The target was a DNA-binding PadR family transcriptional regulator from Bacillota: MSVVKGRNYRHLTAFILLVLAQKEMHGGAIHSTLCETLPNFNTDTGAVYRCLQELESDKAVESVWNTSEPGPAKKIYNITPLGWEELDKWEEDIRHRLGNLQYFLTTYKNLKKDKKT

The starting design was an 85-residue minibinder: GELSPEDLTPEELDEYNIIFFQKYGAPYEEVVAAATGKGKKKYSKELRKAARKIIRDFYKAFKENPELAKELADNFPNIVKVLAQ

A model of the two together, with the target as the first chain:
């Protein structure tokens, strides 16, 4: 298995932004949502934390403390207009990658059919 | 006792930040800043009280809950020494 440094962080960023585009939430909830939605996407909490720090530094997300709800105070993240612009770029990148992966799967499936016949 | 962020190694601080981020949505450094009022930011009295409670409850849970202590030791090797004082 090849570990591509940029690939893991790039896809994680896209899914973090996608989650926040649906609903603002605190950092622990982001990690939980990713794990529940993408069970084959093995994401650790530290990676989510570091990615959010970078996104906030780039102003693609912002955060505010919420003390008004029951329970402990929580830092709530929301996507910004710049974050939405980044999502558009991620959509194009992901579309191209999906095309390449579909080519692989189709080609290999056809090769296996020819071999078995 | 309690340790401030500047008393921690970078590795210990990173682990504290991850743990607090997961449990409370904010890194340890920000929770401590809110709890102590350090720096130039203005923190509401309500946030400051809530932040102090977060820190107090975390250390109490660590001392009183062996399963939590084991979980932290298994997943966060650098903070075990600090927490086990």
């Amino acid at each position: 298995m090849s570990v591509v440094k940029g690939r893991n962080y790039r896809h994680l960023t896209a899914f973090i932004l996608l989650v926040l585009a649906q609903k603002e939430m605190h950092g622990g909830a982001i990690h939980s949502t990713l794990c529940e939605t993408l069970p084959n996407f093995n994401t650790d909490t530290g990676a989510v934390y570091r990615c959010l720090q970078e996104l906030e530094s780039d102003k693609a997300v912002e955060s505010v403390w919420n003390t008004s709800e029951p329970g402990p105070a929580k830092k709530i993240y929301n996507i910004t207009p710049l974050g939405w612009e980044e999502l558009d770029k991620w959509e194009e990148d992901i579309r191209h990658r999906l095309g390449n992966l579909q080519y692989f799967l189709t080609t290999y499936k056809n090769l296996k059919k020819d071999k078995k016949t | 006792g309690e340790l401030s962020p500047e008393d921690l190694t970078p590795e210990e601080l990173d682990e504290y930040n991850i743990i607090f981020f997961q449990k409370y949505g904010a890194p340890y450094e920000e929770v401590v800043a809110a709890a102590t009022g350090k720096g130039k930011k203005k923190y509401s009295k309500e946030l400051r009280k809530a932040a102090r409670k977060i820190i107090r409850d975390f250390y109490k849970a660590f001392k009183e809950n062996p399963e939590l202590a084991k979980e932290l030791a298994d997943n966060f090797p650098n903070i075990v020494k600090v927490l086990a004082q």

The site combined a helical surface of the target (Gly27, Gly28, Thr45, Gly46, Val48, Tyr49, Arg50 and Leu52) with strand residues Trp65, Lys74, Lys75 and Tyr77 and nearby loops. The binder's first helix laid Asn17, Ile18, Phe21 and Gln22 along the helical surface. Binder Ala26, Val31 and Leu47 met target Trp65, and binder Glu30 formed a salt bridge with target Lys75. All structures and outcomes here were computed, and none was measured. Each round was built on and compared with the reference, the best design up to that point.

Round 1 put p.Ile18Met and p.Phe21Leu into the first helix, and the variant ranked lower. Binder Ile18 had rested on target Thr45 and Gly46, while Phe21 had filled a pocket formed by target Gly27, Thr45, Val48, Tyr49, Leu52 and Tyr77. Leucine may have underfilled that pocket, but the variant could not be placed reliably, and methionine may also have contributed.

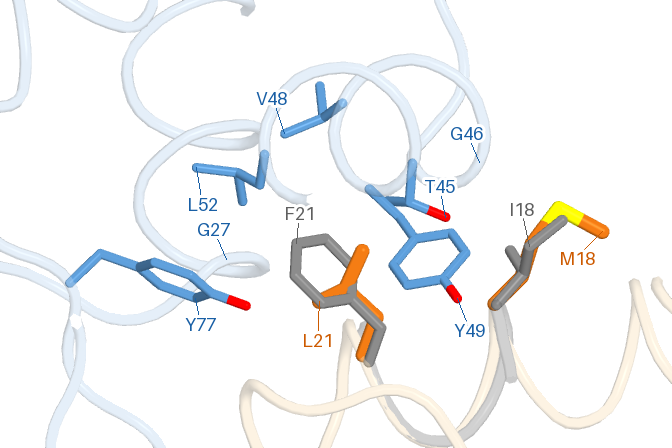
Binder p.Phe21Leu and p.Ile18Met, with old side chains in gray, new ones in orange, and target residues including Thr45, Tyr49 and Tyr77 in blue. Dashes in these pictures mark polar contacts in a single prediction; a bond that most other predictions lack is treated as absent in the text.

In round 2, p.Asn17Ser with p.Phe21Tyr gave a predicted loss. Serine shortened a side chain that had leaned on target Tyr49, and tyrosine added a hydroxyl that the largely nonpolar pocket may not have accommodated. No dependable complex emerged to test either idea.

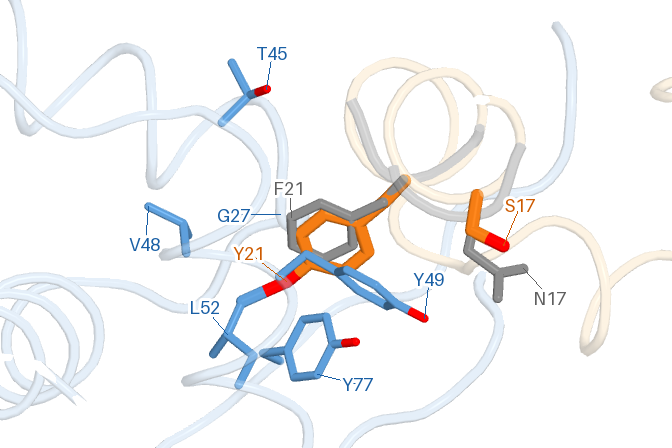
Binder p.Phe21Tyr and p.Asn17Ser beside target Val48, Tyr49 and Tyr77.

Round 3 combined p.Ile54Asn in the third helix with p.Asn75Glu in the fourth, for a large predicted gain. Binder Ile54 had only grazed target Pro72 and Ala73, whereas Asn54 hydrogen-bonded to the Ala73 backbone, a natural partner for a small amide. Binder Glu75 came just within reach of target Asp44 and Thr45, where asparagine had made no lasting contact. Both replacements entered the reference.

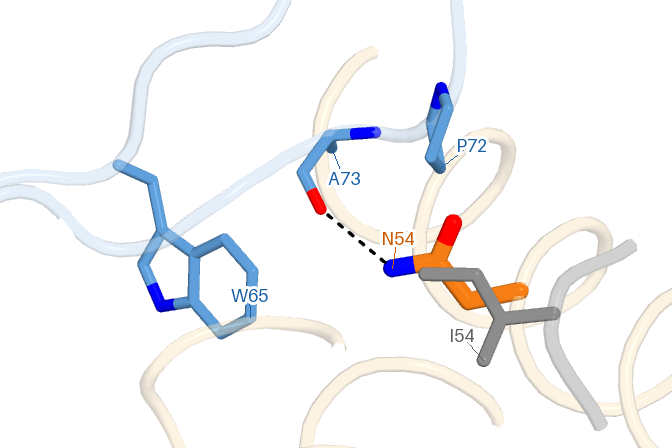
Binder p.Ile54Asn with target Trp65, Pro72 and Ala73.

The round 4 pair, p.Asn17Glu and p.Leu47Tyr, was expected to reduce affinity sharply. Binder Asn17 had lain against target Tyr49, and Leu47, in the third helix, against target Trp65. Either the new charge or the bulkier ring could have disturbed the fit, though the modelled arrangement was too uncertain to tell.

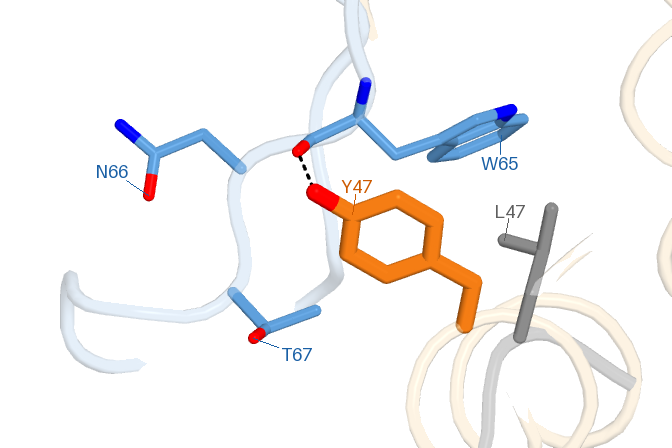
Binder p.Leu47Tyr near target Trp65, Asn66 and Thr67.

With p.Asn17Met and p.Asn54Ile, round 5 ranked far lower and yielded no trustworthy complex. An isoleucine side chain cannot hydrogen-bond to target Ala73, so the result fitted an important role for binder Asn54, although the change beside target Tyr49 confounded the test.

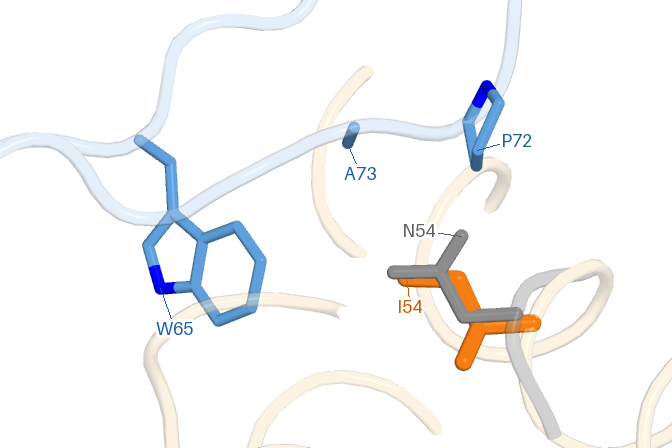
Binder p.Asn54Ile facing target Trp65, Pro72 and Ala73.

Round 6 brought p.Gln22Lys and p.Lys23Tyr to the first helix and was expected to enhance affinity. Binder residue 22 still sat against target Thr45, and residue 23 still only brushed target His26 and Lys74, so the contacts did not explain the improvement. Both replacements were carried forward.

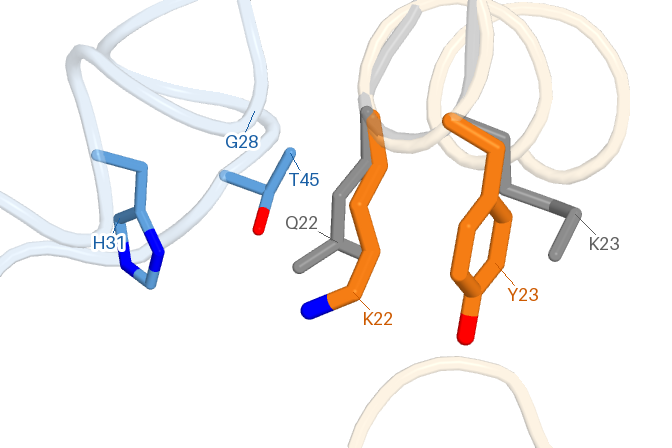
Binder p.Gln22Lys and p.Lys23Tyr with target Gly28, His31 and Thr45.

In round 7, p.Asn54Tyr and p.Glu75Val produced a large predicted loss, with no settled binding mode. In the reference, binder Glu75 now hydrogen-bonded to target Thr45, although near the like-charged Asp44. Valine could not keep that bond, and tyrosine was probably too long to reproduce the one from binder Asn54 to target Ala73.

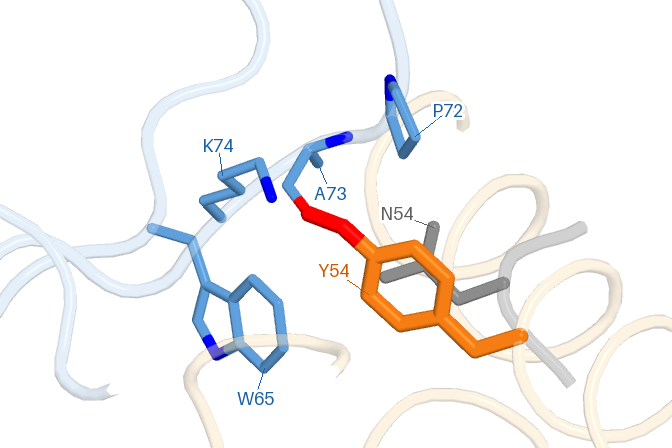
Binder p.Asn54Tyr beside target Pro72, Ala73 and Lys74.

Round 8 tried p.Thr9Ser and p.Glu75Asn; the ranking was essentially unchanged and the reference stood. Binder loop residue 9 had no stable partner in either form. Asn75 gave up both the bond to target Thr45 and the unfavorable approach to Asp44. Glu75 thus seemed dispensable, pointing to Asn54 as the likelier source of the gain in round 3.

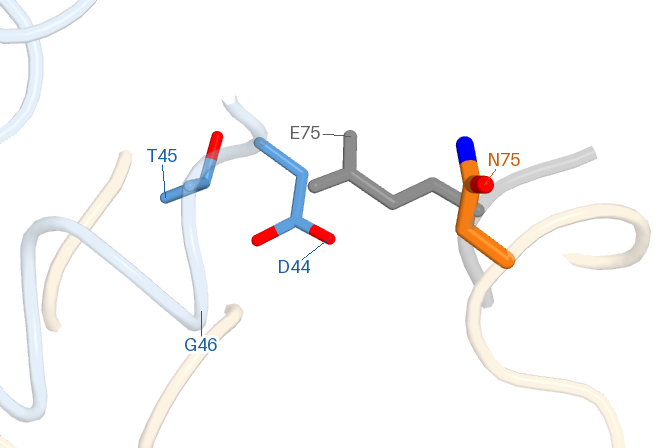
Binder p.Glu75Asn near target Asp44, Thr45 and Gly46.

The variant in round 9, p.Glu30Trp with p.Glu75Leu, ranked far lower and could not be positioned with confidence. Binder Glu30, in the second helix, had paired with target Lys75 and hydrogen-bonded to target Trp65. Losing that carboxylate was a plausible cause, though a hydrophobic residue at 75 may have carried its own cost.

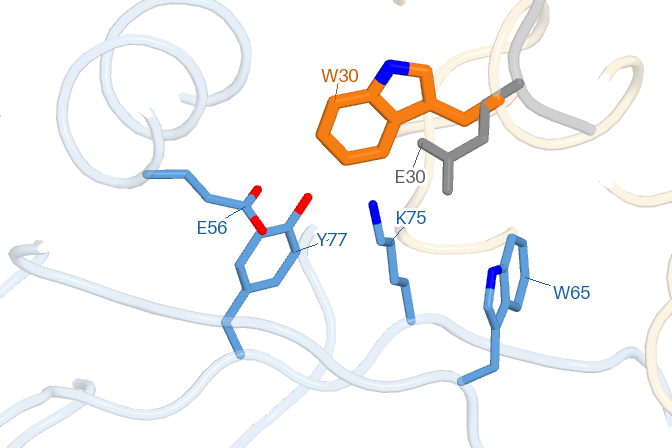
Binder p.Glu30Trp with target Glu56, Trp65, Lys75 and Tyr77.

Round 10 joined p.Phe21Leu to p.Glu30Leu, and the predicted loss was again large. The pair removed both the ring from the pocket and the charge facing target Lys75. Either could have mattered, and the new contacts remained unresolved.

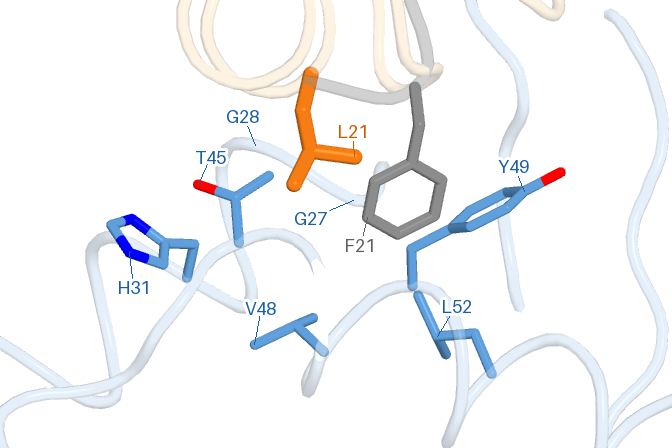
Binder p.Phe21Leu among target Gly27, Thr45, Val48, Tyr49 and Leu52.

For round 11, p.Pro27Gly and p.Ala34Ile were made together, and the design ranked higher. In the loop after the binder's first helix, glycine surrendered most of proline's contact with target Tyr49. In the second helix, Ile34 reached target Trp65 as alanine had not, setting a branched hydrocarbon against the indole. Binder Ile18 eased off target Tyr49, and binder Lys22 off target Thr45. This design became the reference.

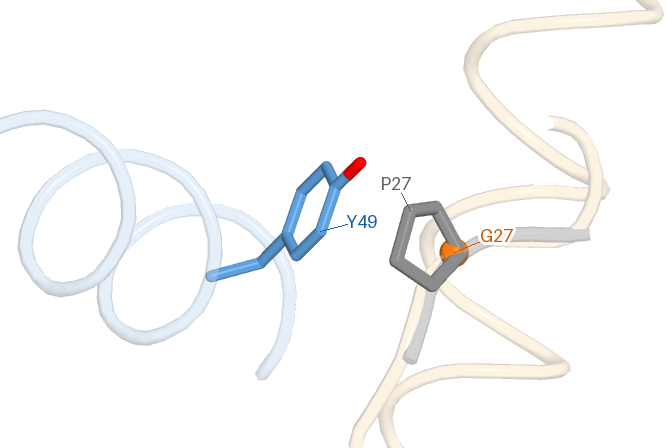
Binder p.Pro27Gly next to target Tyr49.

In round 12, p.Ile34Asp and p.Leu47Trp were expected to reduce affinity greatly. Binder Asp34 traded packing against target Trp65 for a hydrogen bond, and Trp47 kept contact with that ring, but Glu30 lost its bond to it. Binder Asp14 gained a salt bridge to target Arg50, while binder Lys41 drew near the like-charged target Lys75. Added charge or bulk probably suited the nonpolar patch poorly.

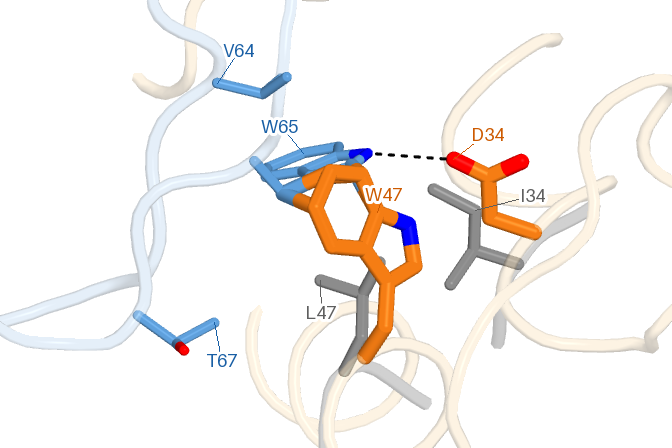
Binder p.Leu47Trp and p.Ile34Asp around target Val64, Trp65 and Thr67.

Round 13, p.Ile18His with p.Ala50Ser, gave a predicted loss. Binder His18 kept target Gly46 but exchanged Thr45 for Tyr49, while residue 50, in the third helix, still skimmed target Thr67 and Ala73. Lost packing against Thr45 may have been responsible, even though binder Glu75 regained its hydrogen bond there.

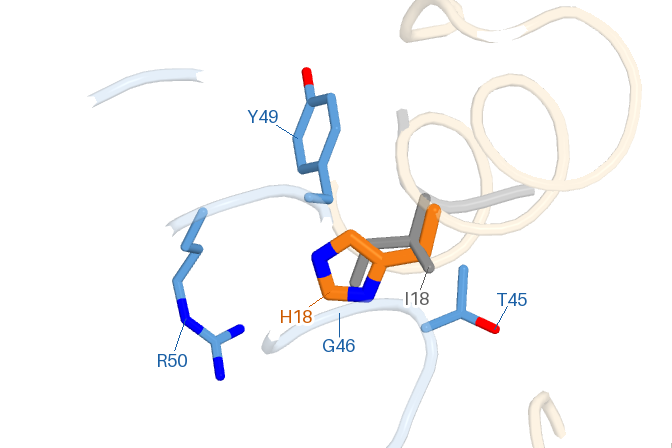
Binder p.Ile18His over target Thr45, Gly46, Tyr49 and Arg50.

Making p.Tyr16Leu and p.Gly27Pro in round 14 left the ranking about level, and neither was kept. Binder residue 16 stayed clear of the target. Pro27 and Ile18 settled back onto target Tyr49 as Asn17 left it, and binder Glu75 neared target Asp44. Since restoring proline made little apparent difference, Ile34 probably accounted for round 11.

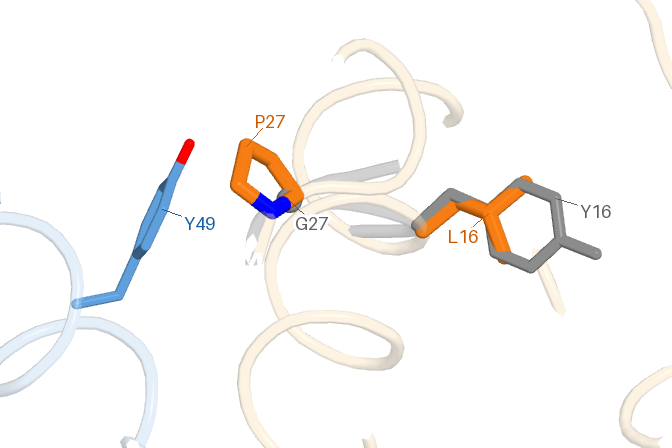
Binder p.Gly27Pro and p.Tyr16Leu with target Tyr49.

Round 15 introduced p.Ile18Arg and p.Glu75Trp and ranked far lower. Binder Arg18 touched target Gly46 but no longer Thr45, Trp75 found no consistent partner, and Glu30 lost its bond to target Trp65. A long, charged side chain was perhaps a poor substitute for compact isoleucine so close to the target helix.

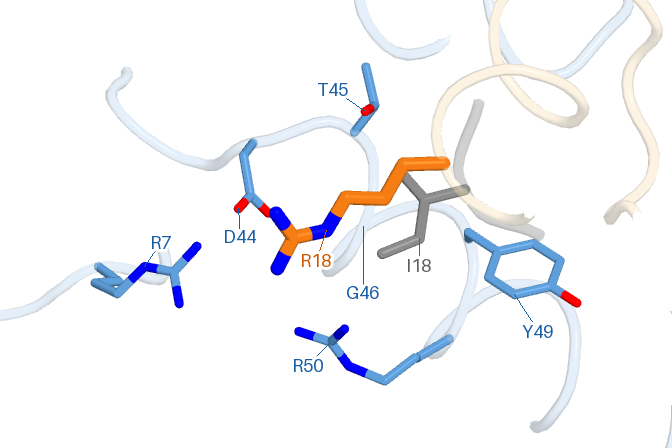
Binder p.Ile18Arg near target Asp44, Thr45, Gly46 and Arg50.

The loop replacements of round 16, p.Ala26Glu and p.Gly27Leu, led to a large predicted loss. Binder Glu26 still lay against target Trp65 and Lys75, and Leu27 engaged target Tyr49. However, binder Gly25 lost its backbone hydrogen bond to target Tyr77, and binder Glu30 its packing against Lys75, suggesting that the larger side chains had displaced their neighbors.

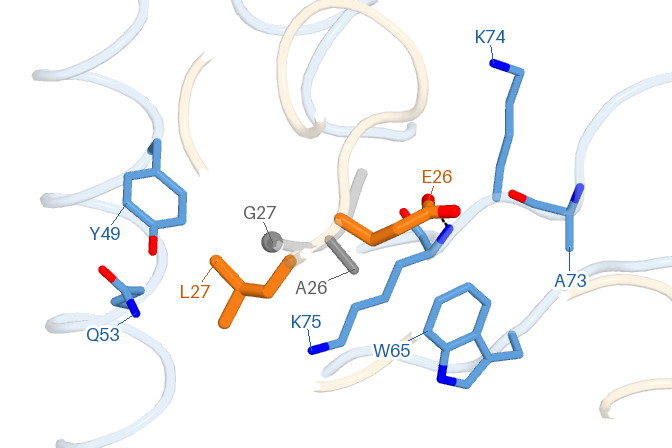
Binder p.Ala26Glu and p.Gly27Leu beside target Tyr49, Trp65 and Lys75.

In round 17, p.Phe21Trp with p.Lys22Gln was expected to reduce affinity. Binder Trp21 occupied the same pocket and added a hydrogen bond to target Tyr77. Gln22 met target Thr45 and made a main-chain bond to target Gly28, while binder Ile18 and Glu75 regained target Tyr49 and Thr45, respectively. Apart from binder Glu30 losing its bond to target Trp65, the contacts offered little explanation for the decline.

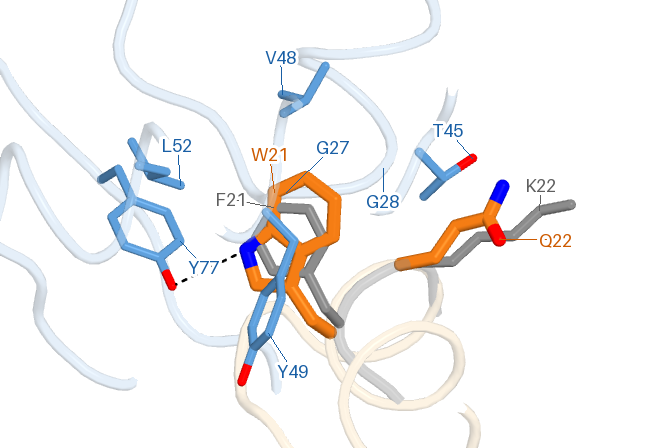
Binder p.Phe21Trp and p.Lys22Gln with target Gly28, Thr45, Tyr49 and Tyr77.

Round 18 paired p.Ile18Leu with p.Ile34Ala and ranked lower. Binder Leu18 retained target Thr45 and Gly46 and added Tyr49, whereas Ala34 fell short of target Trp65, to which Glu30 also lost its bond. This supported the case for Ile34, without excluding a cost from leucine's different shape.

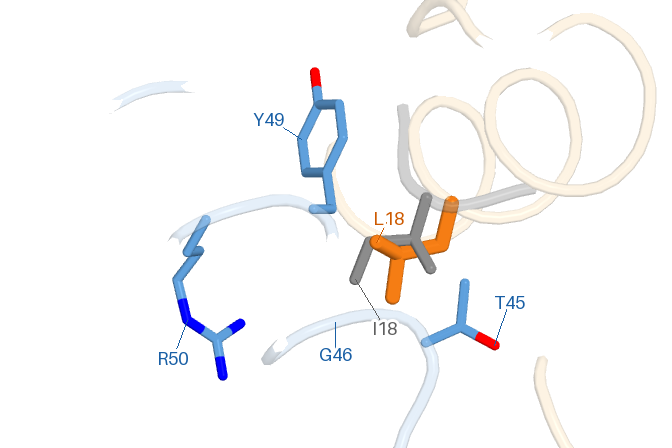
Binder p.Ile18Leu against target Thr45, Gly46 and Tyr49.

In round 19, p.Gly25Val and p.Leu47Glu brought a large predicted loss, and no credible complex was obtained. Valine may have distorted the loop where the binder's Gly25 backbone had bonded to target Tyr77, and glutamate put a charge where leucine had covered target Trp65.

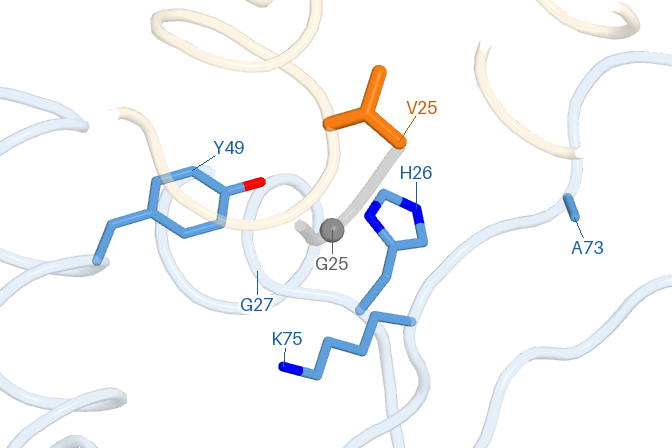
Binder p.Gly25Val near target His26, Gly27, Tyr49 and Lys75.

The best design overall was the reference from round 11, carrying p.Gln22Lys, p.Lys23Tyr, p.Pro27Gly, p.Ala34Ile, p.Ile54Asn and p.Asn75Glu. It ranked far higher than the start, with a confidently predicted interface, and had this sequence: GELSPEDLTPEELDEYNIIFFKYYGAGYEEVVAIATGKGKKKYSKELRKAARKNIRDFYKAFKENPELAKELADEFPNIVKVLAQ

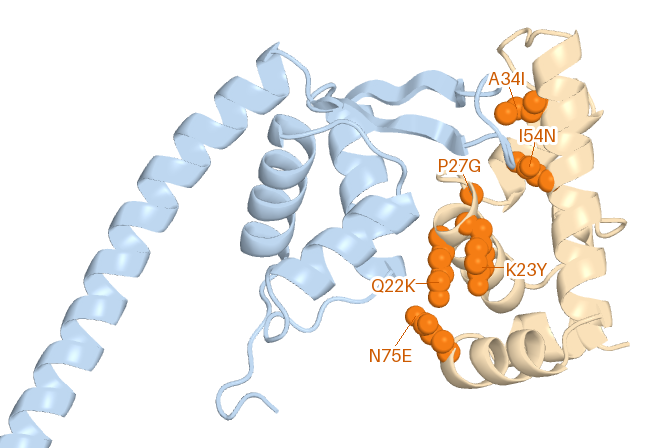
The final complex, with the target in pale blue, the binder in pale orange, and side chains that differ from the start as orange spheres.

Against the target's helical surface, the predictions favored phenylalanine at binder position 21 to fill the pocket and isoleucine at 18 over target Thr45 and Gly46, with Asn17 beside target Tyr49. Around target Trp65, they favored aliphatic side chains, namely binder Val31, Ile34 and Leu47, together with Glu30 linking that ring to target Lys75. A small amide at binder position 54 suited the backbone of target Ala73. Binder Tyr24, never varied, rested on target Pro72 and made a main-chain bond to Lys75, leading into a loop where small Gly25 and Ala26 lay close to the target's strands.

Binder position 27 appeared to accept glycine or proline, and 75 glutamate or asparagine. Because replacements came in pairs, individual blame remained an inference, but the predictions argued against resizing Phe21, exchanging Glu30 or Asn54 for hydrophobic or aromatic residues, enlarging the loop side chains, and putting charge at binder positions 18, 34 or 47.